Reshaping an antibody Fv against a SPOR domain

The target, a SPOR domain-containing protein from Ruegeria: MAETTATAAETTATSNSLSKPFVQVGTFGVEANAKSAAEKIRRNGMDAQVRELKTDDDTVWRVVVGPADSKAQRKAILSDVKDLGFTDAFTASN

The starting antibody, with its heavy and light variable domains: VH: QVQLVQSGAEVKKPGASVKVSCKASGYTFTKYTMHWVRQAPGQGLEYMGWIDPEDGRTNYAQKFQGRVTMTRDTSISTVYMEVRRLRSDDTAVYYCATSVENIDVWGQGTLVTVSS VL: DIVMTQSPSSLSASVGDRVTITCRASQNIIFQLHWYQHEPGKAPKLLIYAANTLQGGVTSRFSGSGSGTDFTLTISTLQPEDFATYYCLQSDSNPHTFGGGTKVDIK

Predicted starting complex, target first:
Amino acid sequence: MAETTATAAETTATSNSLSKPFVQVGTFGVEANAKSAAEKIRRNGMDAQVRELKTDDDTVWRVVVGPADSKAQRKAILSDVKDLGFTDAFTASN
Amino acid sequence: QVQLVQSGAEVKKPGASVKVSCKASGYTFTKYTMHWVRQAPGQGLEYMGWIDPEDGRTNYAQKFQGRVTMTRDTSISTVYMEVRRLRSDDTAVYYCATSVENIDVWGQGTLVTVSS
Amino acid sequence: DIVMTQSPSSLSASVGDRVTITCRASQNIIFQLHWYQHEPGKAPKLLIYAANTLQGGVTSRFSGSGSGTDFTLTISTLQPEDFATYYCLQSDSNPHTFGGGTKVDIK
Repeated sequence: MAETTATAAETTATSNSLSKPFVQVGTFGVEANAKSAAEKIRRNGMDAQVRELKTDDDTVWRVVVGPADSKAQRKAILSDVKDLGFTDAFTASN
Repeated sequence: QVQLVQSGAEVKKPGASVKVSCKASGYTFTKYTMHWVRQAPGQGLEYMGWIDPEDGRTNYAQKFQGRVTMTRDTSISTVYMEVRRLRSDDTAVYYCATSVENIDVWGQGTLVTVSS
Repeated sequence: DIVMTQSPSSLSASVGDRVTITCRASQNIIFQLHWYQHEPGKAPKLLIYAANTLQGGVTSRFSGSGSGTDFTLTISTLQPEDFATYYCLQSDSNPHTFGGGTKVDIK
């Protein structure tokens, strides 16, 4: 279902045209760590996803939050993620 | 090459303040959180806090709340850490540190000596 | 603040020994535990992050294990360059906190 931030949350004049609408929390070599990070982030009110990336030789797990609807939301997510100890987090396109 | 270069050693009297600088180079300064850690003689590592250079937001360990201020100047890629109302037990080597794309980077350390 | 309790506070060992150092957190920190090596006169050096992930450029003699509250750093075959003090650091909650350290001395 379409979830809007239908509360007083700002649908800003800047439409969602972000080139990097996601916040990447980290890339984990251990799936359990990725799941624990995602669970922690979800408990703190953010929509975290664990995305498996398979290569020929390895599997890694990306944890991402988003897509953000605005630059303000993305900044808040990045700030919150860093407060949870993921200080290497950054904005990502997917 | 990522590098953190700190200001030189300082000798201060009790009650004074010290401001240590940490100049970053070789990476996008505002992208990575800067941490401060100290070690007093004969003691272990002590975490002091961090600053996000993007917006200047800080978090300080409770022991340092009210005595420590961290700031940054993005135009010269520099973070400052100030300790006020110095006591003899603030004598320590102070380090800045960051992690740039999983590379652990530390400044060379700044000895601050607080003595009468 | 989360208290990190390291054991032992010091140990004596010989080159070739297997060394185990533990760190216990006062509350669940999931995997957000990091291990540092510190030699006098040098900046600390990250060895293991996220409980069990070896930092790039660090010898595979170092390994980390554990989650939740109990964590272990293992040095499989101690070398002369490994005589140093080792610290755990938690980053689960602000403020981040170090353990008290474990000094590894030559026997």

The site spans a target helix bearing Asn33, Ser36 and Lys40, another bearing Lys75, Lys82 and Asp83, and the stretch from Gly85 to Phe90. Each chain is numbered sequentially, without an antibody numbering scheme. All structures and binding effects here are model predictions, and experiments might show otherwise.

Light Asp92, in CDR-L3, holds target Lys40 through a salt bridge and a backbone hydrogen bond. If light p.Asp92Ile were the only difference from the starting design, would predicted binding stay the same? No, it would decrease. Isoleucine keeps the backbone bond but cannot pair with lysine's positive charge, which probably explains the drop. The swap is discarded.

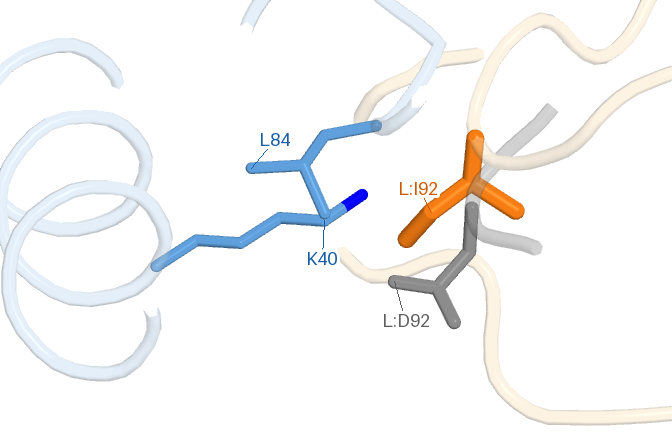
Light p.Asp92Ile beside target Lys40 and Leu84, with the old side chain gray, the new one orange and target residues blue. Only one of the repeated predictions is pictured each time, with dashes for its possible hydrogen bonds; the text follows the consensus of the predictions, so the two can differ.

Heavy Asp52, in CDR-H2, forms a salt bridge with target Lys82. Does heavy p.Asp52Asn help, hurt or leave predicted binding alone? It hurts. Asparagine is similar in size but uncharged, and only grazes Lys82, so the charge seems to be what counts. The starting sequence remains the working design.

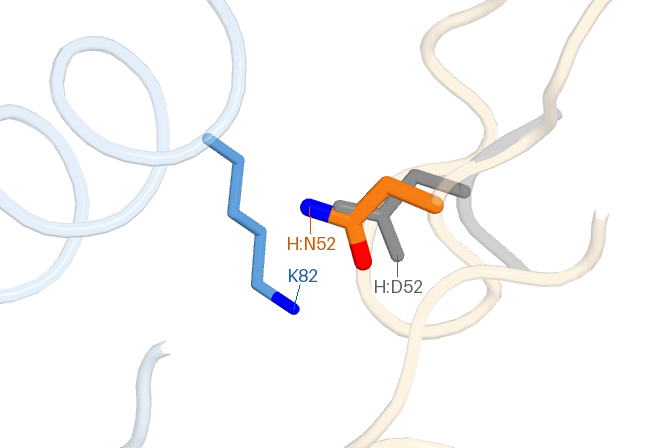
Heavy p.Asp52Asn beside target Lys82.

Heavy Ser99, in CDR-H3, hydrogen-bonds to target Asp88, while light Ile30, in CDR-L1, brushes target Ser36 and Lys40. Is a design with heavy p.Ser99Tyr and light p.Ile30Met worth making for tighter binding? Likely yes, as it is predicted to bind better. The tyrosine hardly reaches Asp88, but the flexible methionine settles against Ser36 and Lys40. That packing may help, though neither swap is tested alone. Both enter the working design.

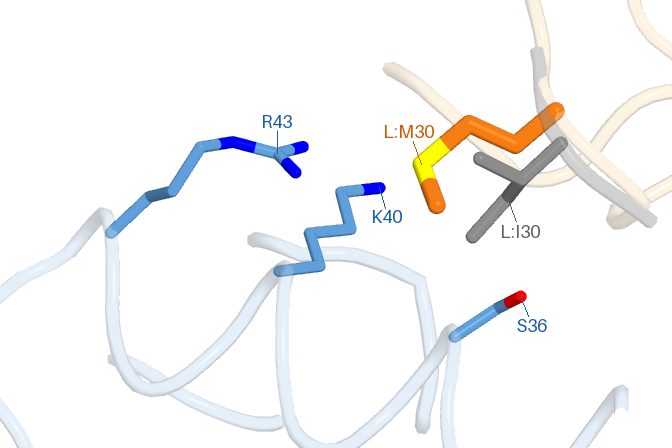
Light p.Ile30Met with target Ser36, Lys40 and Arg43.

Light Asp92 still pairs with target Lys40. What happens to predicted affinity with light p.Asp92Trp? It falls. Tryptophan keeps the backbone bond and lies against Lys40, but the salt bridge disappears and light Met30 loses its packing. As with isoleucine, a hydrophobic side chain appears a poor substitute for the charge, and Asp92 stays.

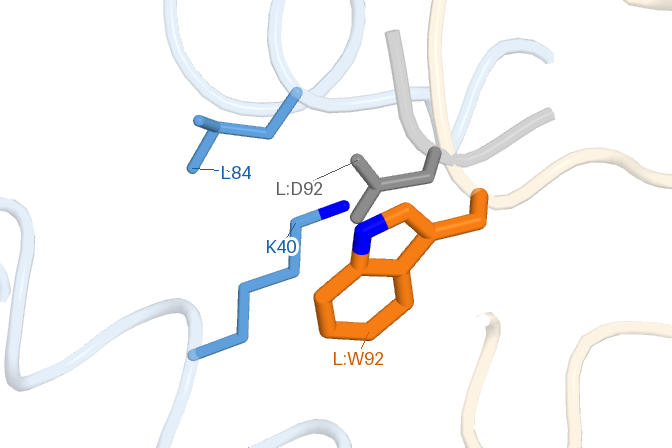
Light p.Asp92Trp beside target Lys40 and Leu84.

Heavy Asn59, in CDR-H2, has no lasting target contact, whereas light Phe31, in CDR-L1, nestles among target Phe28, Asn33, Ser36, Ala37 and Phe86. With heavy p.Asn59Ile and light p.Phe31Val, would predicted binding stay the same? Yes, roughly. Ile59 makes no steady contact, and the small valine retains only Asn33. Contacts with target Asp88 appear elsewhere, but they do not clearly explain why losing the ring costs so little. Neither swap is kept.

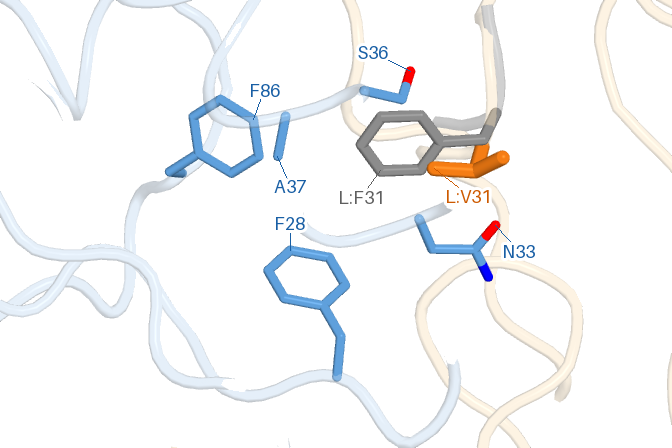
Light p.Phe31Val among target Phe28, Asn33, Ser36, Ala37 and Phe86.

Heavy Lys31, in CDR-H1, rests against target Phe90. How does heavy p.Lys31Asp rate in the prediction: helpful, harmful or neutral? Helpful. Aspartate forms a salt bridge with target Lys20, so a likely repulsion between lysines becomes an attraction. Heavy His35 and Tyr99 also engage target Asp88, although they do so in designs that bring no gain. Asp31 joins the working design.

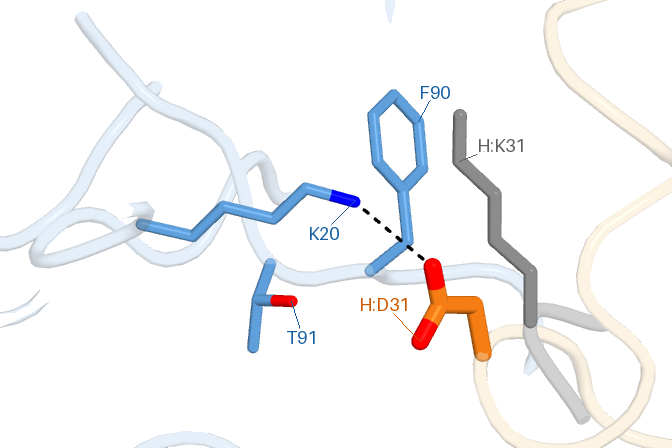
Heavy p.Lys31Asp with target Lys20, Phe90 and Thr91.

Light Asn94, in CDR-L3, hydrogen-bonds to the backbone of target Lys82. Is light p.Asn94Tyr worth synthesizing for a tighter grip? No, it is expected to bind worse. Tyrosine keeps that bond, leans on target Lys82 and Asp83, and adds a hydrogen bond to target Thr87. These contacts do not explain the loss, and they show that touching more is no guarantee of improvement. Asn94 stays.

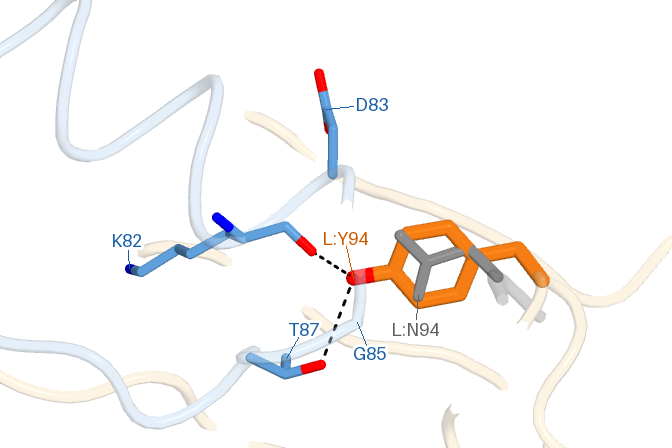
Light p.Asn94Tyr with target Lys82, Asp83, Gly85 and Thr87.

Heavy Arg57, in CDR-H2, hydrogen-bonds to target Ser79 and pairs with target Asp83, while light His96, in CDR-L3, sits against target Thr87. What do heavy p.Arg57Asp and light p.His96Arg do to predicted affinity? It holds about steady. Asp57 lets go of the target, but Arg96 hydrogen-bonds to Thr87 and forms a salt bridge with target Asp88. The gain may offset the loss. The working design is unchanged.

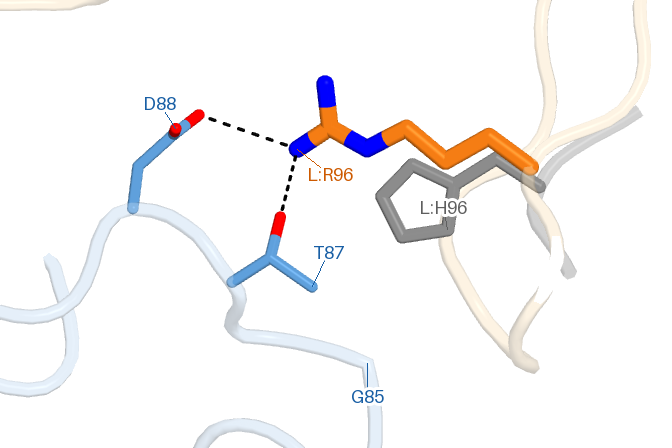
Light p.His96Arg with target Gly85, Thr87 and Asp88.

Heavy Arg57 thus still holds target Ser79 and Asp83, and light Asp92 holds target Lys40. Would predicted binding stay level with heavy p.Arg57Asp and light p.Asp92Glu? No, it would decrease. Asp57 again makes no lasting contact. Glutamate preserves the bonds to Lys40, but light Gln32 loses its hydrogen bond to that lysine. An uncompensated loss of arginine, the longer acid, or both could be responsible. Both swaps are dropped.

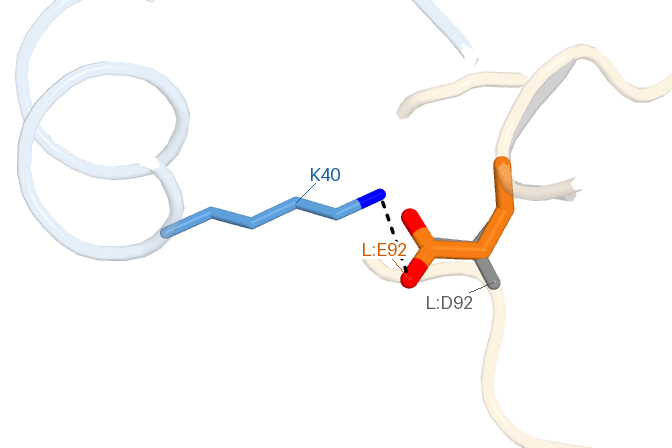
Light p.Asp92Glu beside target Lys40.

Heavy Asp104, in CDR-H3, has no steady target contact, light Met30 lies against target Lys40, and light Asn52, in CDR-L2, hydrogen-bonds to target Asn33. Are heavy p.Asp104Met, light p.Met30Asp and light p.Asn52Gln together predicted to help, hurt or do nothing? They help. Met104 also lacks steady contact, Asp30 skims target Ser36, and Gln52 rests on target Val30. An acid near Lys40 might be electrostatically favorable, but no new salt bridge appears and the credit cannot be divided. All three are carried forward.

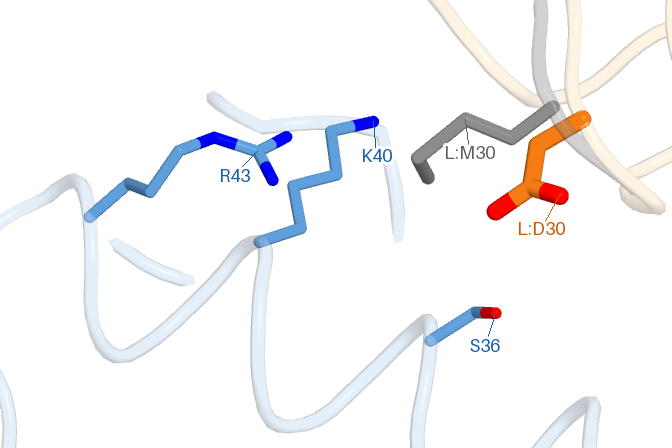
Light p.Met30Asp with target Ser36, Lys40 and Arg43.

Heavy Thr28, in CDR-H1, makes no lasting contact, heavy Arg57 pairs with target Asp83, and heavy Tyr99 lies against target Asp88. Is a design with heavy p.Thr28Ala, p.Arg57Lys and p.Tyr99Arg worth making for tighter binding? Probably not, since predicted binding looks unchanged. Ala28 stays clear, Lys57 keeps the salt bridge and hydrogen-bonds to target Ser79, and Arg99 rests on Asp88 without forming a salt bridge. The new residues seem to do much the same jobs as the old, and none is adopted.

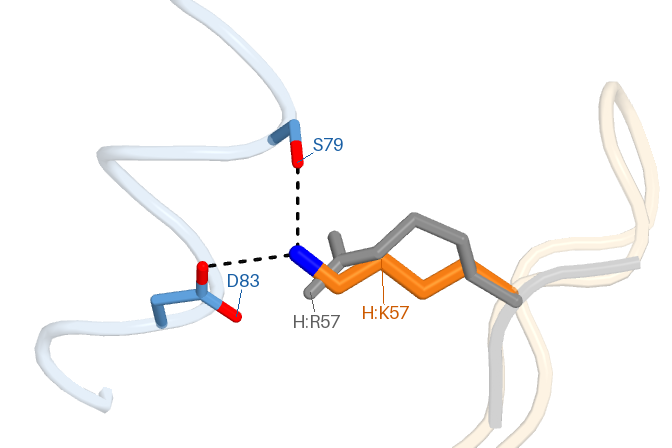
Heavy p.Arg57Lys with target Ser79 and Asp83.

Heavy Thr30, in CDR-H1, has no persistent contact with the target. How does predicted affinity respond to heavy p.Thr30Val? It stays about the same. Valine is similar in shape and makes no steady contact either, so trading a hydroxyl for a methyl group probably matters little here. Thr30 is retained.

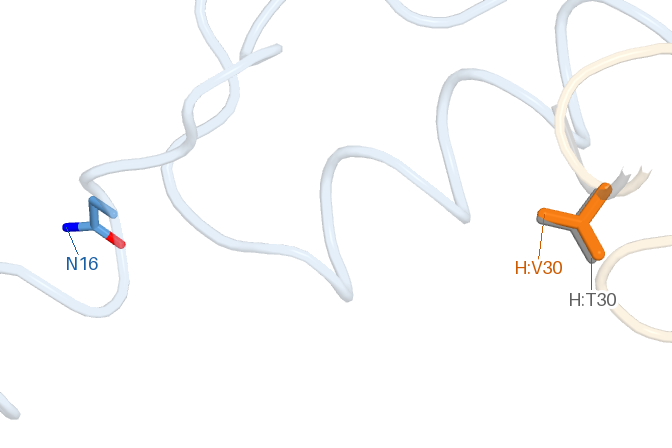
Heavy p.Thr30Val shown with target Asn16.

Light Asp30 skims target Ser36, while light Gln32, also in CDR-L1, hydrogen-bonds to target Lys40 and lies against target Phe86. Would predicted binding be unchanged by light p.Asp30Leu and p.Gln32Ile? No, it would weaken. Leu30 just brushes Lys40, and Ile32 keeps the Phe86 contact but cannot form the side-chain hydrogen bond. Light Phe31 also loses touch with target Ala37. Removing polar groups around Lys40 is a plausible cause, though the swaps cannot be separated. Both are discarded.

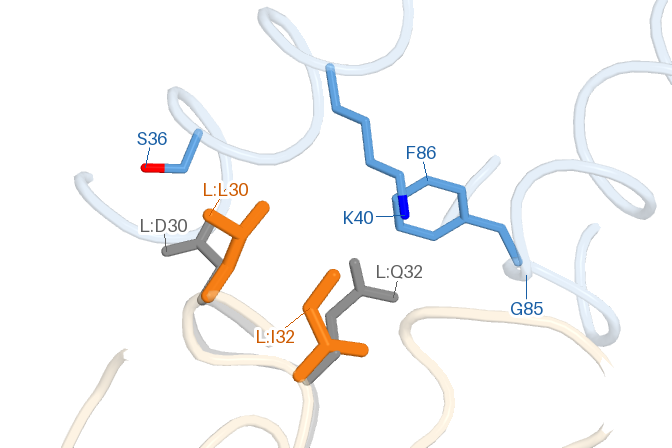
Light p.Gln32Ile and p.Asp30Leu with target Ser36, Lys40, Gly85 and Phe86.

Light Ser91, in CDR-L3, makes glancing contact with target Gly85. Is light p.Ser91Thr predicted to be helpful, harmful or neutral? Neutral. Threonine meets Gly85 just as lightly, suggesting that its extra methyl group fits but finds nothing to grip. Ser91 stays.

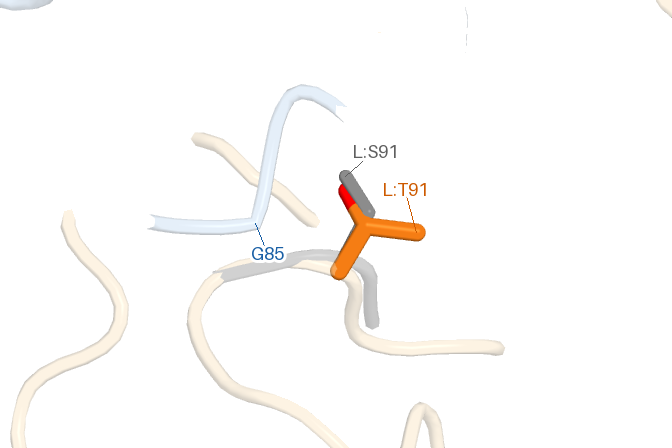
Light p.Ser91Thr beside target Gly85.

In CDR-H1, heavy Thr28 has no steady contact and heavy Tyr32 rests on target Phe90. Heavy Thr33 hydrogen-bonds to target Lys82 and to the backbone of target Thr87, against which it also sits. Is a design with heavy p.Thr28Leu, p.Tyr32Val and p.Thr33Tyr worth synthesizing? No, it is predicted to bind far worse. It cannot be placed reliably on the target, so its contacts are unknown. A bulky ring may not fit where Thr33 sits, and valine may leave Phe90 uncovered, but no single swap can be blamed. None is kept.

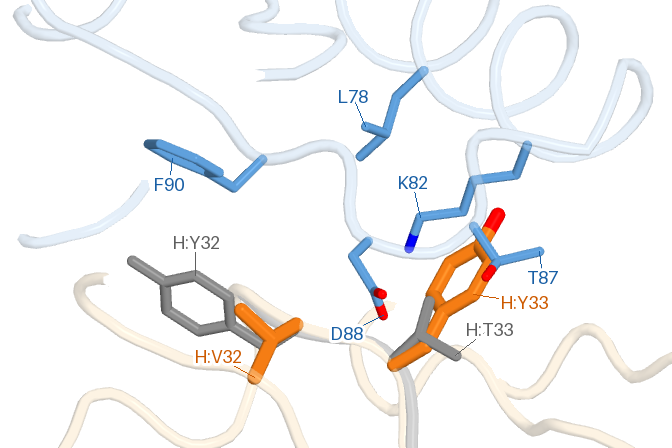
Heavy p.Thr33Tyr and p.Tyr32Val, laid onto the working design's pose, with target Leu78, Lys82, Thr87, Asp88 and Phe90.

The best design overall differs from the start by heavy p.Lys31Asp, p.Ser99Tyr and p.Asp104Met, and light p.Ile30Asp and p.Asn52Gln. It is predicted to bind far better than the starting antibody, with a confidently modelled interface.

Its sequence: VH: QVQLVQSGAEVKKPGASVKVSCKASGYTFTDYTMHWVRQAPGQGLEYMGWIDPEDGRTNYAQKFQGRVTMTRDTSISTVYMEVRRLRSDDTAVYYCATYVENIMVWGQGTLVTVSS VL: DIVMTQSPSSLSASVGDRVTITCRASQNIDFQLHWYQHEPGKAPKLLIYAAQTLQGGVTSRFSGSGSGTDFTLTISTLQPEDFATYYCLQSDSNPHTFGGGTKVDIK

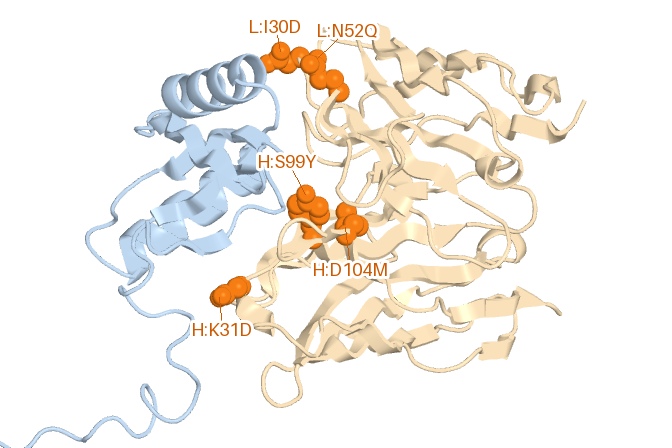
The whole final complex, with the target pale blue, the antibody pale orange and side chains that differ from the start as orange spheres.

The predictions favor, above all, acids facing the target's lysines: heavy Asp31 for Lys20, heavy Asp52 for Lys82 and light Asp92 for Lys40. Each is supported by a swap made alone. In the final model, heavy Asp52, Glu54 and Asp55 also surround target Lys75, and heavy Arg57 meets target Asp83, a role that lysine appears able to fill.

Around those charge pairs, the predictions favor keeping compact hydrogen-bonding residues: light Asn94 at the backbone of target Lys82 and Asp83 and, on the evidence of combined swaps, light Gln32 at target Lys40 and heavy Thr33 at target Thr87. Aromatic side chains supply much of the packing, with heavy Tyr32 on target Phe90, heavy Trp50 on target Lys82 and Thr87, and light Phe31 near target Phe28, though that last ring may be replaceable. Heavy Thr30 and light Ser91 tolerate conservative changes without predicted gain. The changes to avoid are removing the acids, putting hydrophobic residues in place of the polar partners of target Lys40, placing tyrosine at light 94, and remodelling heavy 28, 32 and 33 together.